The target is a GNAT family N-acetyltransferase from Enterococcaceae, or possibly one domain of it. Its binding site spans a glutamate-rich helix, strands and neighboring loops.

Target sequence: MEEKNVEIKVNEPLSVEEVAAVYEETAFDKPIEDKNRLQDMINHTPLVFSAWCNGTLLGFARCLTDFEYFCYLSDILILPAYQKQGIGKMLVNEIEQYLGNRTTISLRADEKALGFYKQFDFQPTDKMYRIHREG

Starting binder, an 84-residue miniprotein: MESPEEFIERLRREGNISDDEIVEYVKERTGDPEAVRRARDLLAQLDRAFRALIPNPTPEEVGAAKASIGRVVLRILGLFPPRQ

Folding the sequences together gives this model.
Amino acid sequence: MEEKNVEIKVNEPLSVEEVAAVYEETAFDKPIEDKNRLQDMINHTPLVFSAWCNGTLLGFARCLTDFEYFCYLSDILILPAYQKQGIGKMLVNEIEQYLGNRTTISLRADEKALGFYKQFDFQPTDKMYRIHREG
Amino acid sequence: MESPEEFIERLRREGNISDDEIVEYVKERTGDPEAVRRARDLLAQLDRAFRALIPNPTPEEVGAAKASIGRVVLRILGLFPPRQ
Repeated sequence: MEEKNVEIKVNEPLSVEEVAAVYEETAFDKPIEDKNRLQDMINHTPLVFSAWCNGTLLGFARCLTDFEYFCYLSDILILPAYQKQGIGKMLVNEIEQYLGNRTTISLRADEKALGFYKQFDFQPTDKMYRIHREG
Repeated sequence: MESPEEFIERLRREGNISDDEIVEYVKERTGDPEAVRRARDLLAQLDRAFRALIPNPTPEEVGAAKASIGRVVLRILGLFPPRQ
């Protein structure tokens, strides 16, 4: 099936309820019960790509970026009913096209997503350091 | 009255829960005609997207999609509490 009915939008406003629904259905560990905090996370995300079909949100990708040098791909999520239809690839392609070649894109891959990321030019690294905070 | 968790678990377990049954649950929980209208619109939009994007789904795929769509609609309407 062609995917011509799927539209990727840049910085299209998303309600906190839509975002929470996507996080919940994809089992992402985010503070979806704290709606004010979730809203603040969305408001401070400078670049969000969202996937739509027939006026309904199917998923999104949140990018923390300065648009020039660094981008951290924090989330890329598709509602389960619509997975495996190439939408995730569309989102990554749009991110790369939008940011161009000057901006490094970094992410932390869930073990289950490693196969997905192998279709792109991401290179694994062991140089990411993390300090766990209590929130 | 069935909790949102109990309703969704029954939906998952039984499959084939109709859009009308989901809408009736929203009506019972909210008593709000606007919430009922939004539920119908959201269900129709998500079902249309599923049919457009997933060709010839198996009955198992249809059942799983209906449960997932139902959960999304209830979540967007604020009727389904977040998981811990």

The binder's helix 3 lies against target C53, T56 and Y82, while its helix 4 faces target A21, E24 and E25. Every structure and binding outcome here is computed, and none has been measured. Each design mutates the template, meaning the best binder so far, and is compared with it.

## Design 1: I76K

What effect does I76K have on affinity for the target? Predicted affinity decreases. I76, in helix 4, only grazes target E17, E18 and A21. Lysine might seem a natural partner for those glutamates, but the variant has no reliable placement on the target. The position may suit a nonpolar side chain better.

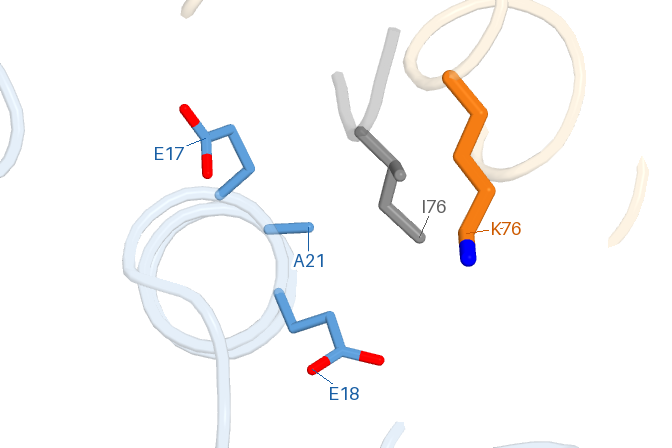
I76K beside target E17, E18 and A21, with the old side chain gray, the new one orange and target residues blue. Dashes in these pictures mark polar contacts in a single prediction; the text goes by what most predictions agree on, which may be fewer bonds.

## Design 2: R51M

Would R51M be a step backward for this binder? Yes, predicted binding worsens, and the modelled complex becomes uncertain. R51 sits in helix 3 without any lasting contact with the target, so the contacts do not explain the loss.

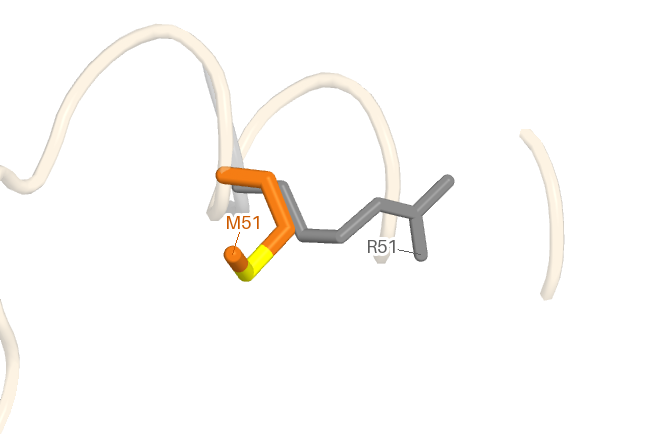
R51M, with no target residue close enough to be drawn.

## Design 3: A49G

With A49G, does the binder hold the target any differently? Yes, it is predicted to lose hold. A49, in helix 3, rests against target C53 and Y82, whereas the glycine variant finds no dependable fit. Glycine removes the methyl group and favors helices less, and either could matter.

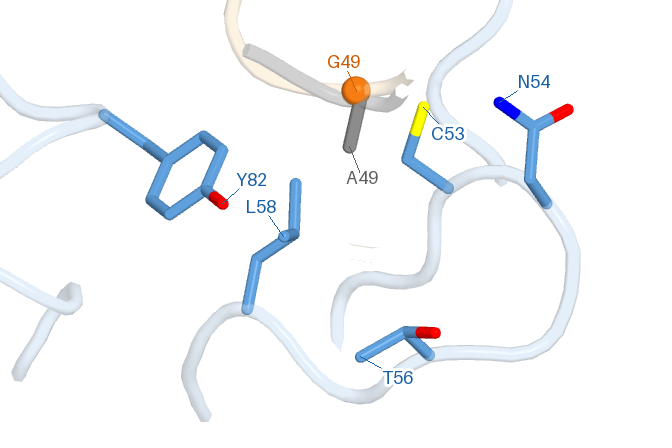
A49G among target C53, N54, T56, L58 and Y82.

## Design 4: R48K

Could R48K weaken the interaction? Unlikely; it is predicted to stay similar. In helix 3, R48 brushes target N54, and lysine settles more closely against it. Both are long and positively charged, which probably makes them interchangeable here. The template keeps arginine.

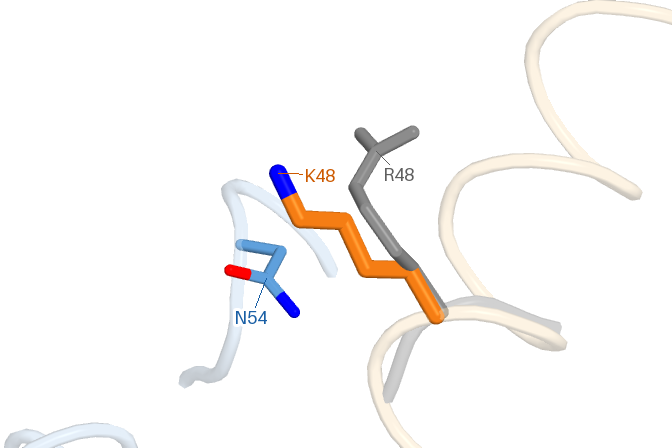
R48K next to target N54.

## Design 5: A49I/L53A/R75V/P82A

How does A49I/L53A/R75V/P82A affect affinity? Predicted affinity falls sharply, and no convincing complex forms. In the template, A49 meets target C53 and Y82, L53 meets target V6 and C53, R75 forms a salt bridge with target E24, and P82 touches target E33. The mutations add bulk at the first position, trim the second and fourth, and remove the charge from the third. None can be blamed individually from this design.

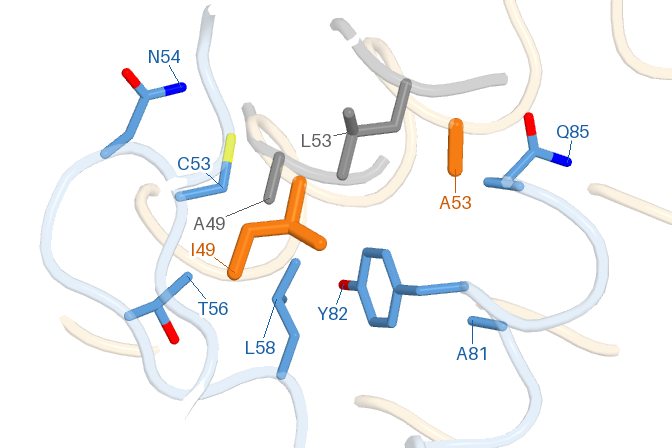
L53A and A49I, laid onto the template's pose, near target C53, T56, L58 and Y82.

## Design 6: P82V

Would P82V set the binder back? No, it is a predicted step forward. P82, in the binder's tail, lies against target E33, which valine hardly reaches. The gains come elsewhere: binder F50 now touches target A81, S68 hydrogen-bonds to target E25, and R75 reaches target A20. Replacing the rigid proline may let the binder settle differently. P82V joins the template.

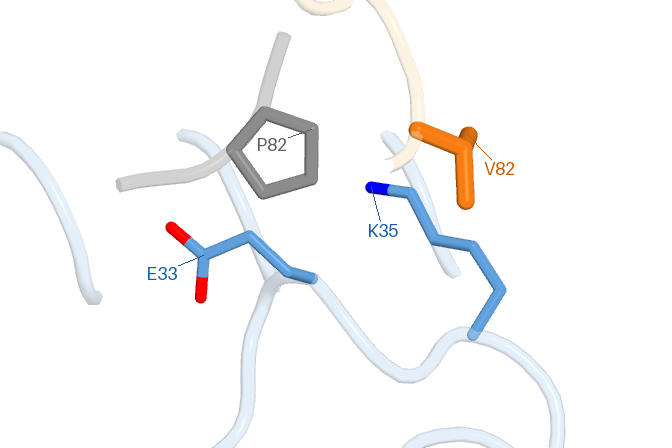
P82V near target E33 and K35, with the old binder laid onto the new pose.

## Design 7: F50L

Does swapping in F50L change the binder's grip? Yes, the predicted grip is much weaker. F50, in helix 3, lies against target A81 and Y82; with leucine, the binder's placement is in doubt. Leucine is also hydrophobic, so the ring's size and flat shape probably matter.

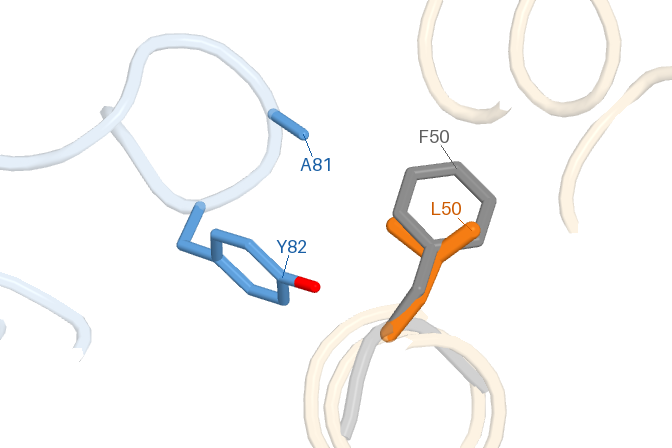
F50L beside target A81 and Y82.

## Design 8: S68R

Could S68R weaken binding? Yes, a large loss is predicted. S68, in helix 4, hydrogen-bonds to target E25. Arginine could in principle pair with that glutamate, yet no trustworthy complex emerges. Its long, charged side chain may be hard to accommodate beside target L79, P80 and A81.

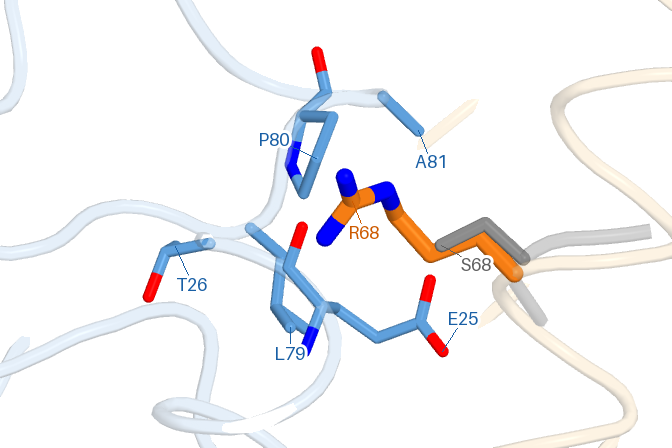
S68R, laid onto the template's pose, near target E25, T26, L79, P80 and A81.

## Design 9: A49I

What does A49I alone do to affinity? Predicted affinity drops steeply. The alanine's methyl group sits against target C53, and the bulkier, branched isoleucine leaves the binder without a clear fit. Since glycine also fares poorly, this spot seems to need a side chain, but only a small one. This mutation could by itself account for the outcome of design 5.

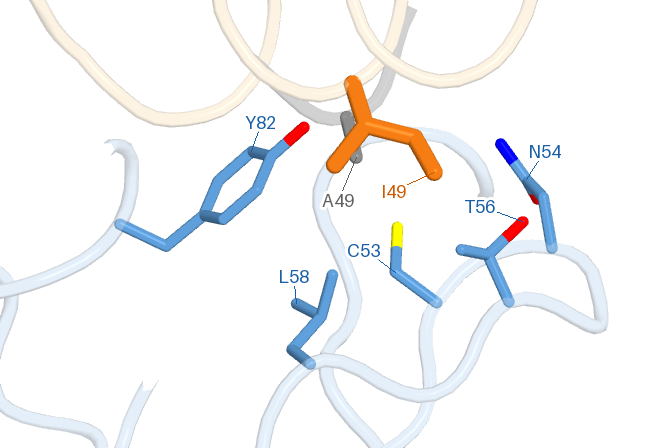
A49I among target C53, N54, T56, L58 and Y82.

## Design 10: F50K

Would F50K be a step backward? Yes, predicted binding is far worse. The ring that meets target A81 and Y82 gives way to a flexible, charged chain, and the model cannot place the binder with assurance. Together with F50L, this points to an aromatic preference.

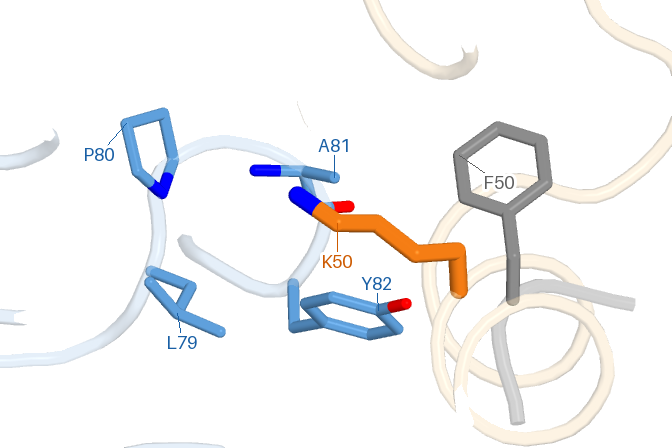
F50K, laid onto the template's pose, near target L79, P80, A81 and Y82.

## Design 11: Q45N/R48P/A65I/V72F

Does the Q45N/R48P/A65I/V72F variant hold on any differently? Yes, its predicted hold is far poorer, with no well-defined complex. In helix 3 of the template, Q45 touches target T56 and R48 skims target N54. In helix 4, A65 skims target A81 and V72 sits against target A21 and E25. Proline may disrupt helix 3, and the larger residues may crowd the helix 4 face, but these effects cannot be separated.

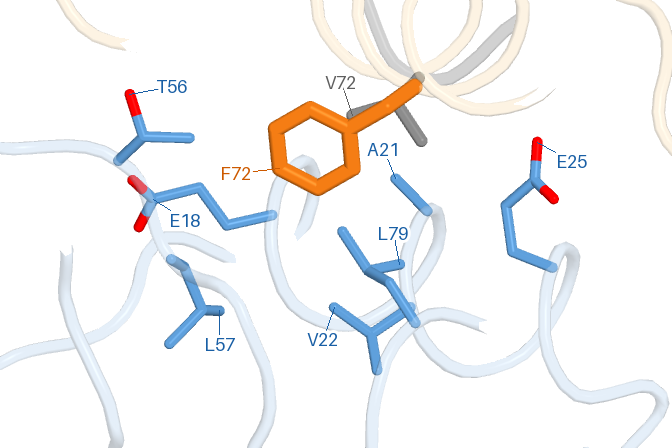
V72F near target E18, A21, V22, E25 and L79.

## Design 12: A49M/I54H/R71H/R75H

Could A49M/I54H/R71H/R75H weaken the interaction? Yes, it is expected to weaken greatly, and the binding arrangement is unresolved. In the template, R71 and R75 form salt bridges with target E25 and E24, which the shorter, mostly neutral histidine is unlikely to replace. The design also enlarges A49 beside target C53 and makes loop residue I54 more polar beside target Y82 and Q85. Any of these could contribute.

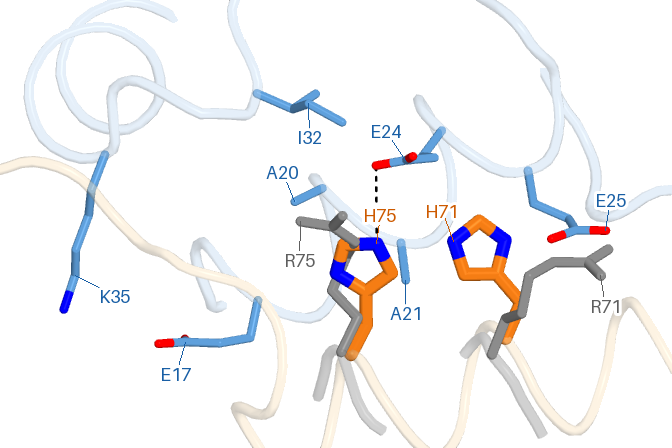
R75H and R71H near target A20, A21, E24 and E25.

## Design 13: R71P

How does affinity respond to R71P? It decreases in the prediction. R71 lies along target E25 and pairs with its charge, whereas the proline variant has no settled position on the target. Proline both removes the charge and tends to break helices, so the salt bridge may not be the whole explanation.

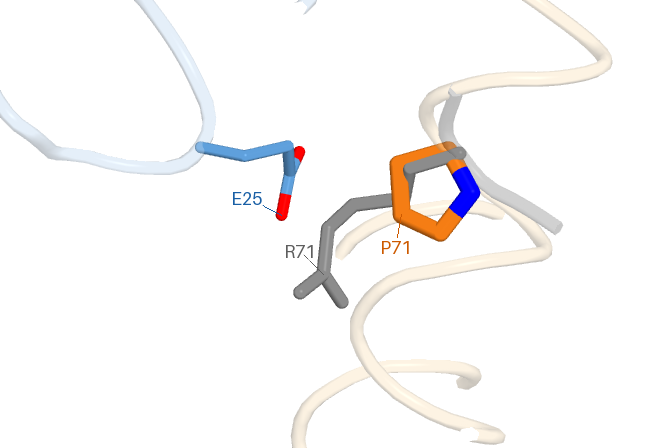
R71P beside target E25.

## Design 14: L46T/A49L/V72I/R75M

Would L46T/A49L/V72I/R75M cost the binder ground? Yes, predicted binding worsens greatly, leaving no credible complex. In the template, L46 touches target T56 and Y82, A49 meets target C53, V72 meets target A21 and E25, and R75 pairs with target E24. Extra bulk at 49 and lost charge at 75 are plausible causes, though neither is isolated here.

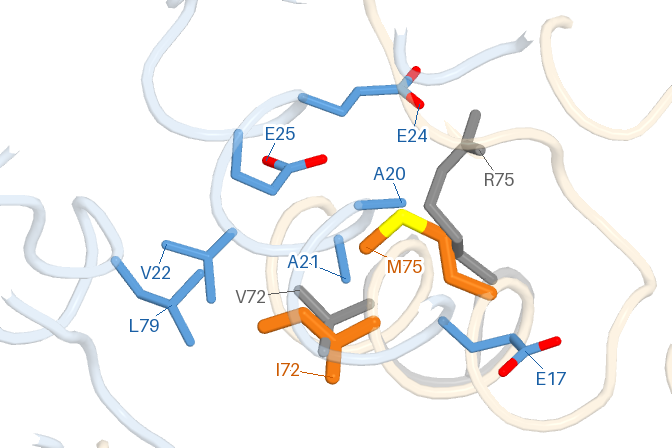
R75M and V72I, laid onto the template's pose, near target A20, A21, E24 and E25.

## Design 15: L46H

If we swap in L46H, does the binder hold on differently? Yes, it is predicted to hold on far better. L46, in helix 3, lies against target T56 and Y82, with a backbone hydrogen bond to the tyrosine. Histidine keeps all of this and adds another hydrogen bond to target Y82. A ring that can both pack and hydrogen-bond probably suits these partly polar neighbors.

Nearby, Q45 gains a backbone hydrogen bond to target T56, A49 reaches the same threonine, and L53 reaches target L58. F50 loses touch with target A81, I54 with target Y82, and R75 with target A20. The template now carries L46H/P82V.

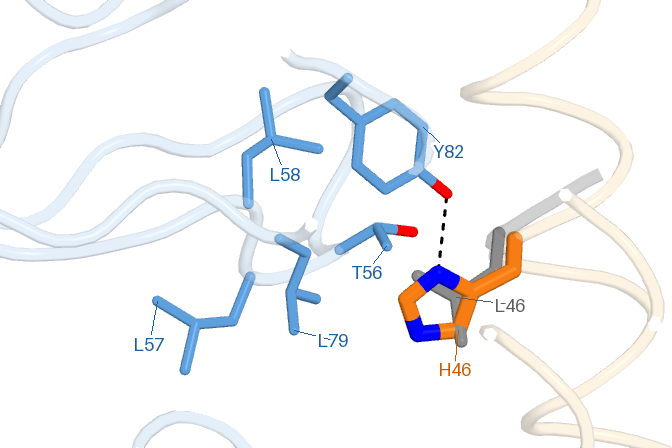
L46H among target T56, L57, L58, L79 and Y82.

## Design 16: V62E

Could V62E loosen the interaction? Unlikely; predicted binding is about the same. Neither valine nor glutamate at this helix 4 position keeps contact with the target, which probably explains why the charge is tolerated. The template is unchanged.

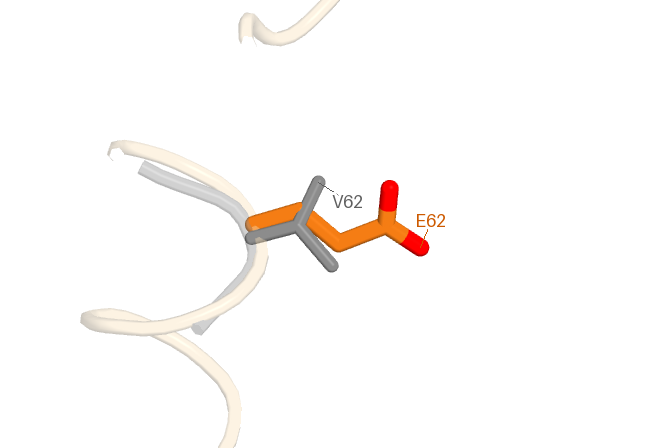
V62E, with no target residue near enough to be shown.

## Design 17: S68L

What effect does S68L have on affinity? None is discernible in the prediction. Leucine gives up serine's hydrogen bond to target E25 and instead nestles against target E25, L79, P80 and A81. Binder F50, V72 and R75 gain contact with target A81, A21 and A20 respectively, while I69 loses target A81. The gains and losses seem to cancel, and serine stays. Since leucine fits, the trouble with arginine may be its charge or greater length.

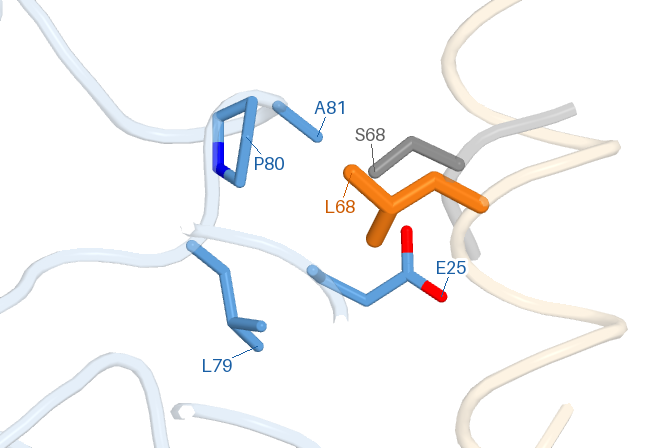
S68L beside target E25, L79, P80 and A81.

## Design 18: I17L/E28A/F50Y/V82P

Would I17L/E28A/F50Y/V82P be a step backward? No, the prediction is a step forward. Binder positions 17, in a loop, and 28, in helix 2, stay clear of the target before and after. Y50 keeps an aromatic ring against target Y82 and also reaches target A81. The restored P82 again lies against target E33, R83 gains a backbone hydrogen bond to that glutamate, and R75 regains target A20.

No single mutation can take the credit, and the earlier gain from P82V does not show that valine is preferable in every setting. All four mutations are kept.

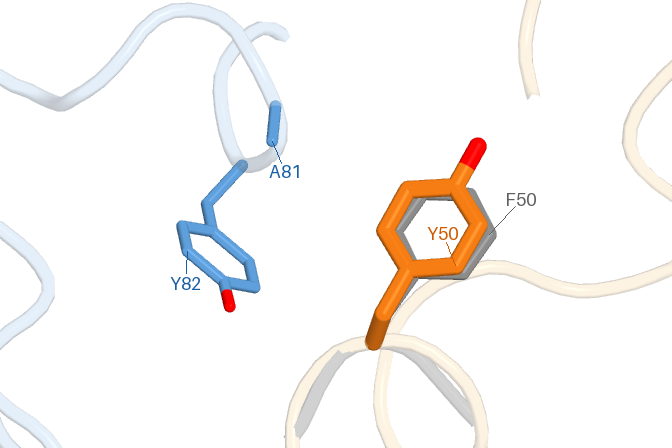
F50Y beside target A81 and Y82.

## What the target wants

The best design is design 18, which differs from the start by I17L/E28A/L46H/F50Y. It is predicted to bind far better than the starting binder, with a confidently modelled interface.

Final binder: MESPEEFIERLRREGNLSDDEIVEYVKARTGDPEAVRRARDLLAQHDRAYRALIPNPTPEEVGAAKASIGRVVLRILGLFPPRQ

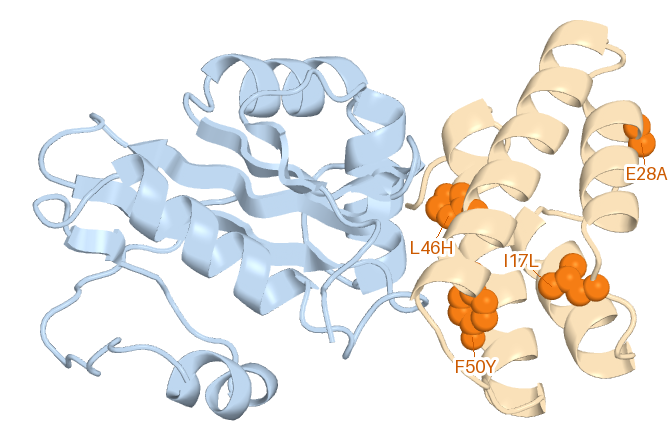
The final complex, with the target pale blue, the binder pale orange and side chains that differ from the start as orange spheres.

The predictions favor a close fit of binder helix 3 around target C53, T56 and Y82. Histidine at binder position 46, able to pack and hydrogen-bond, gives the largest predicted gain from a single mutation. Position 49 favors alanine, and position 50 an aromatic ring, either phenylalanine or tyrosine. L53 adds nonpolar contact with target V6, C53, L58 and Y82, though it is never mutated alone.

Along helix 4, the predictions favor keeping R71 and R75 opposite target E25 and E24, although the evidence for R75 comes only from combined mutations. V72 and I76 supply nonpolar packing, and position 68 accepts serine or leucine. In the tail, R83 also pairs with target E24, and position 82 can be proline or valine.

The predictions argue against glycine or bulk at binder position 49, leucine or lysine at 50, methionine at 51 and proline at 71. They also discourage adding positive charge simply because the target's helix is acidic: both R68 and K76 lower predicted affinity despite the glutamates nearby.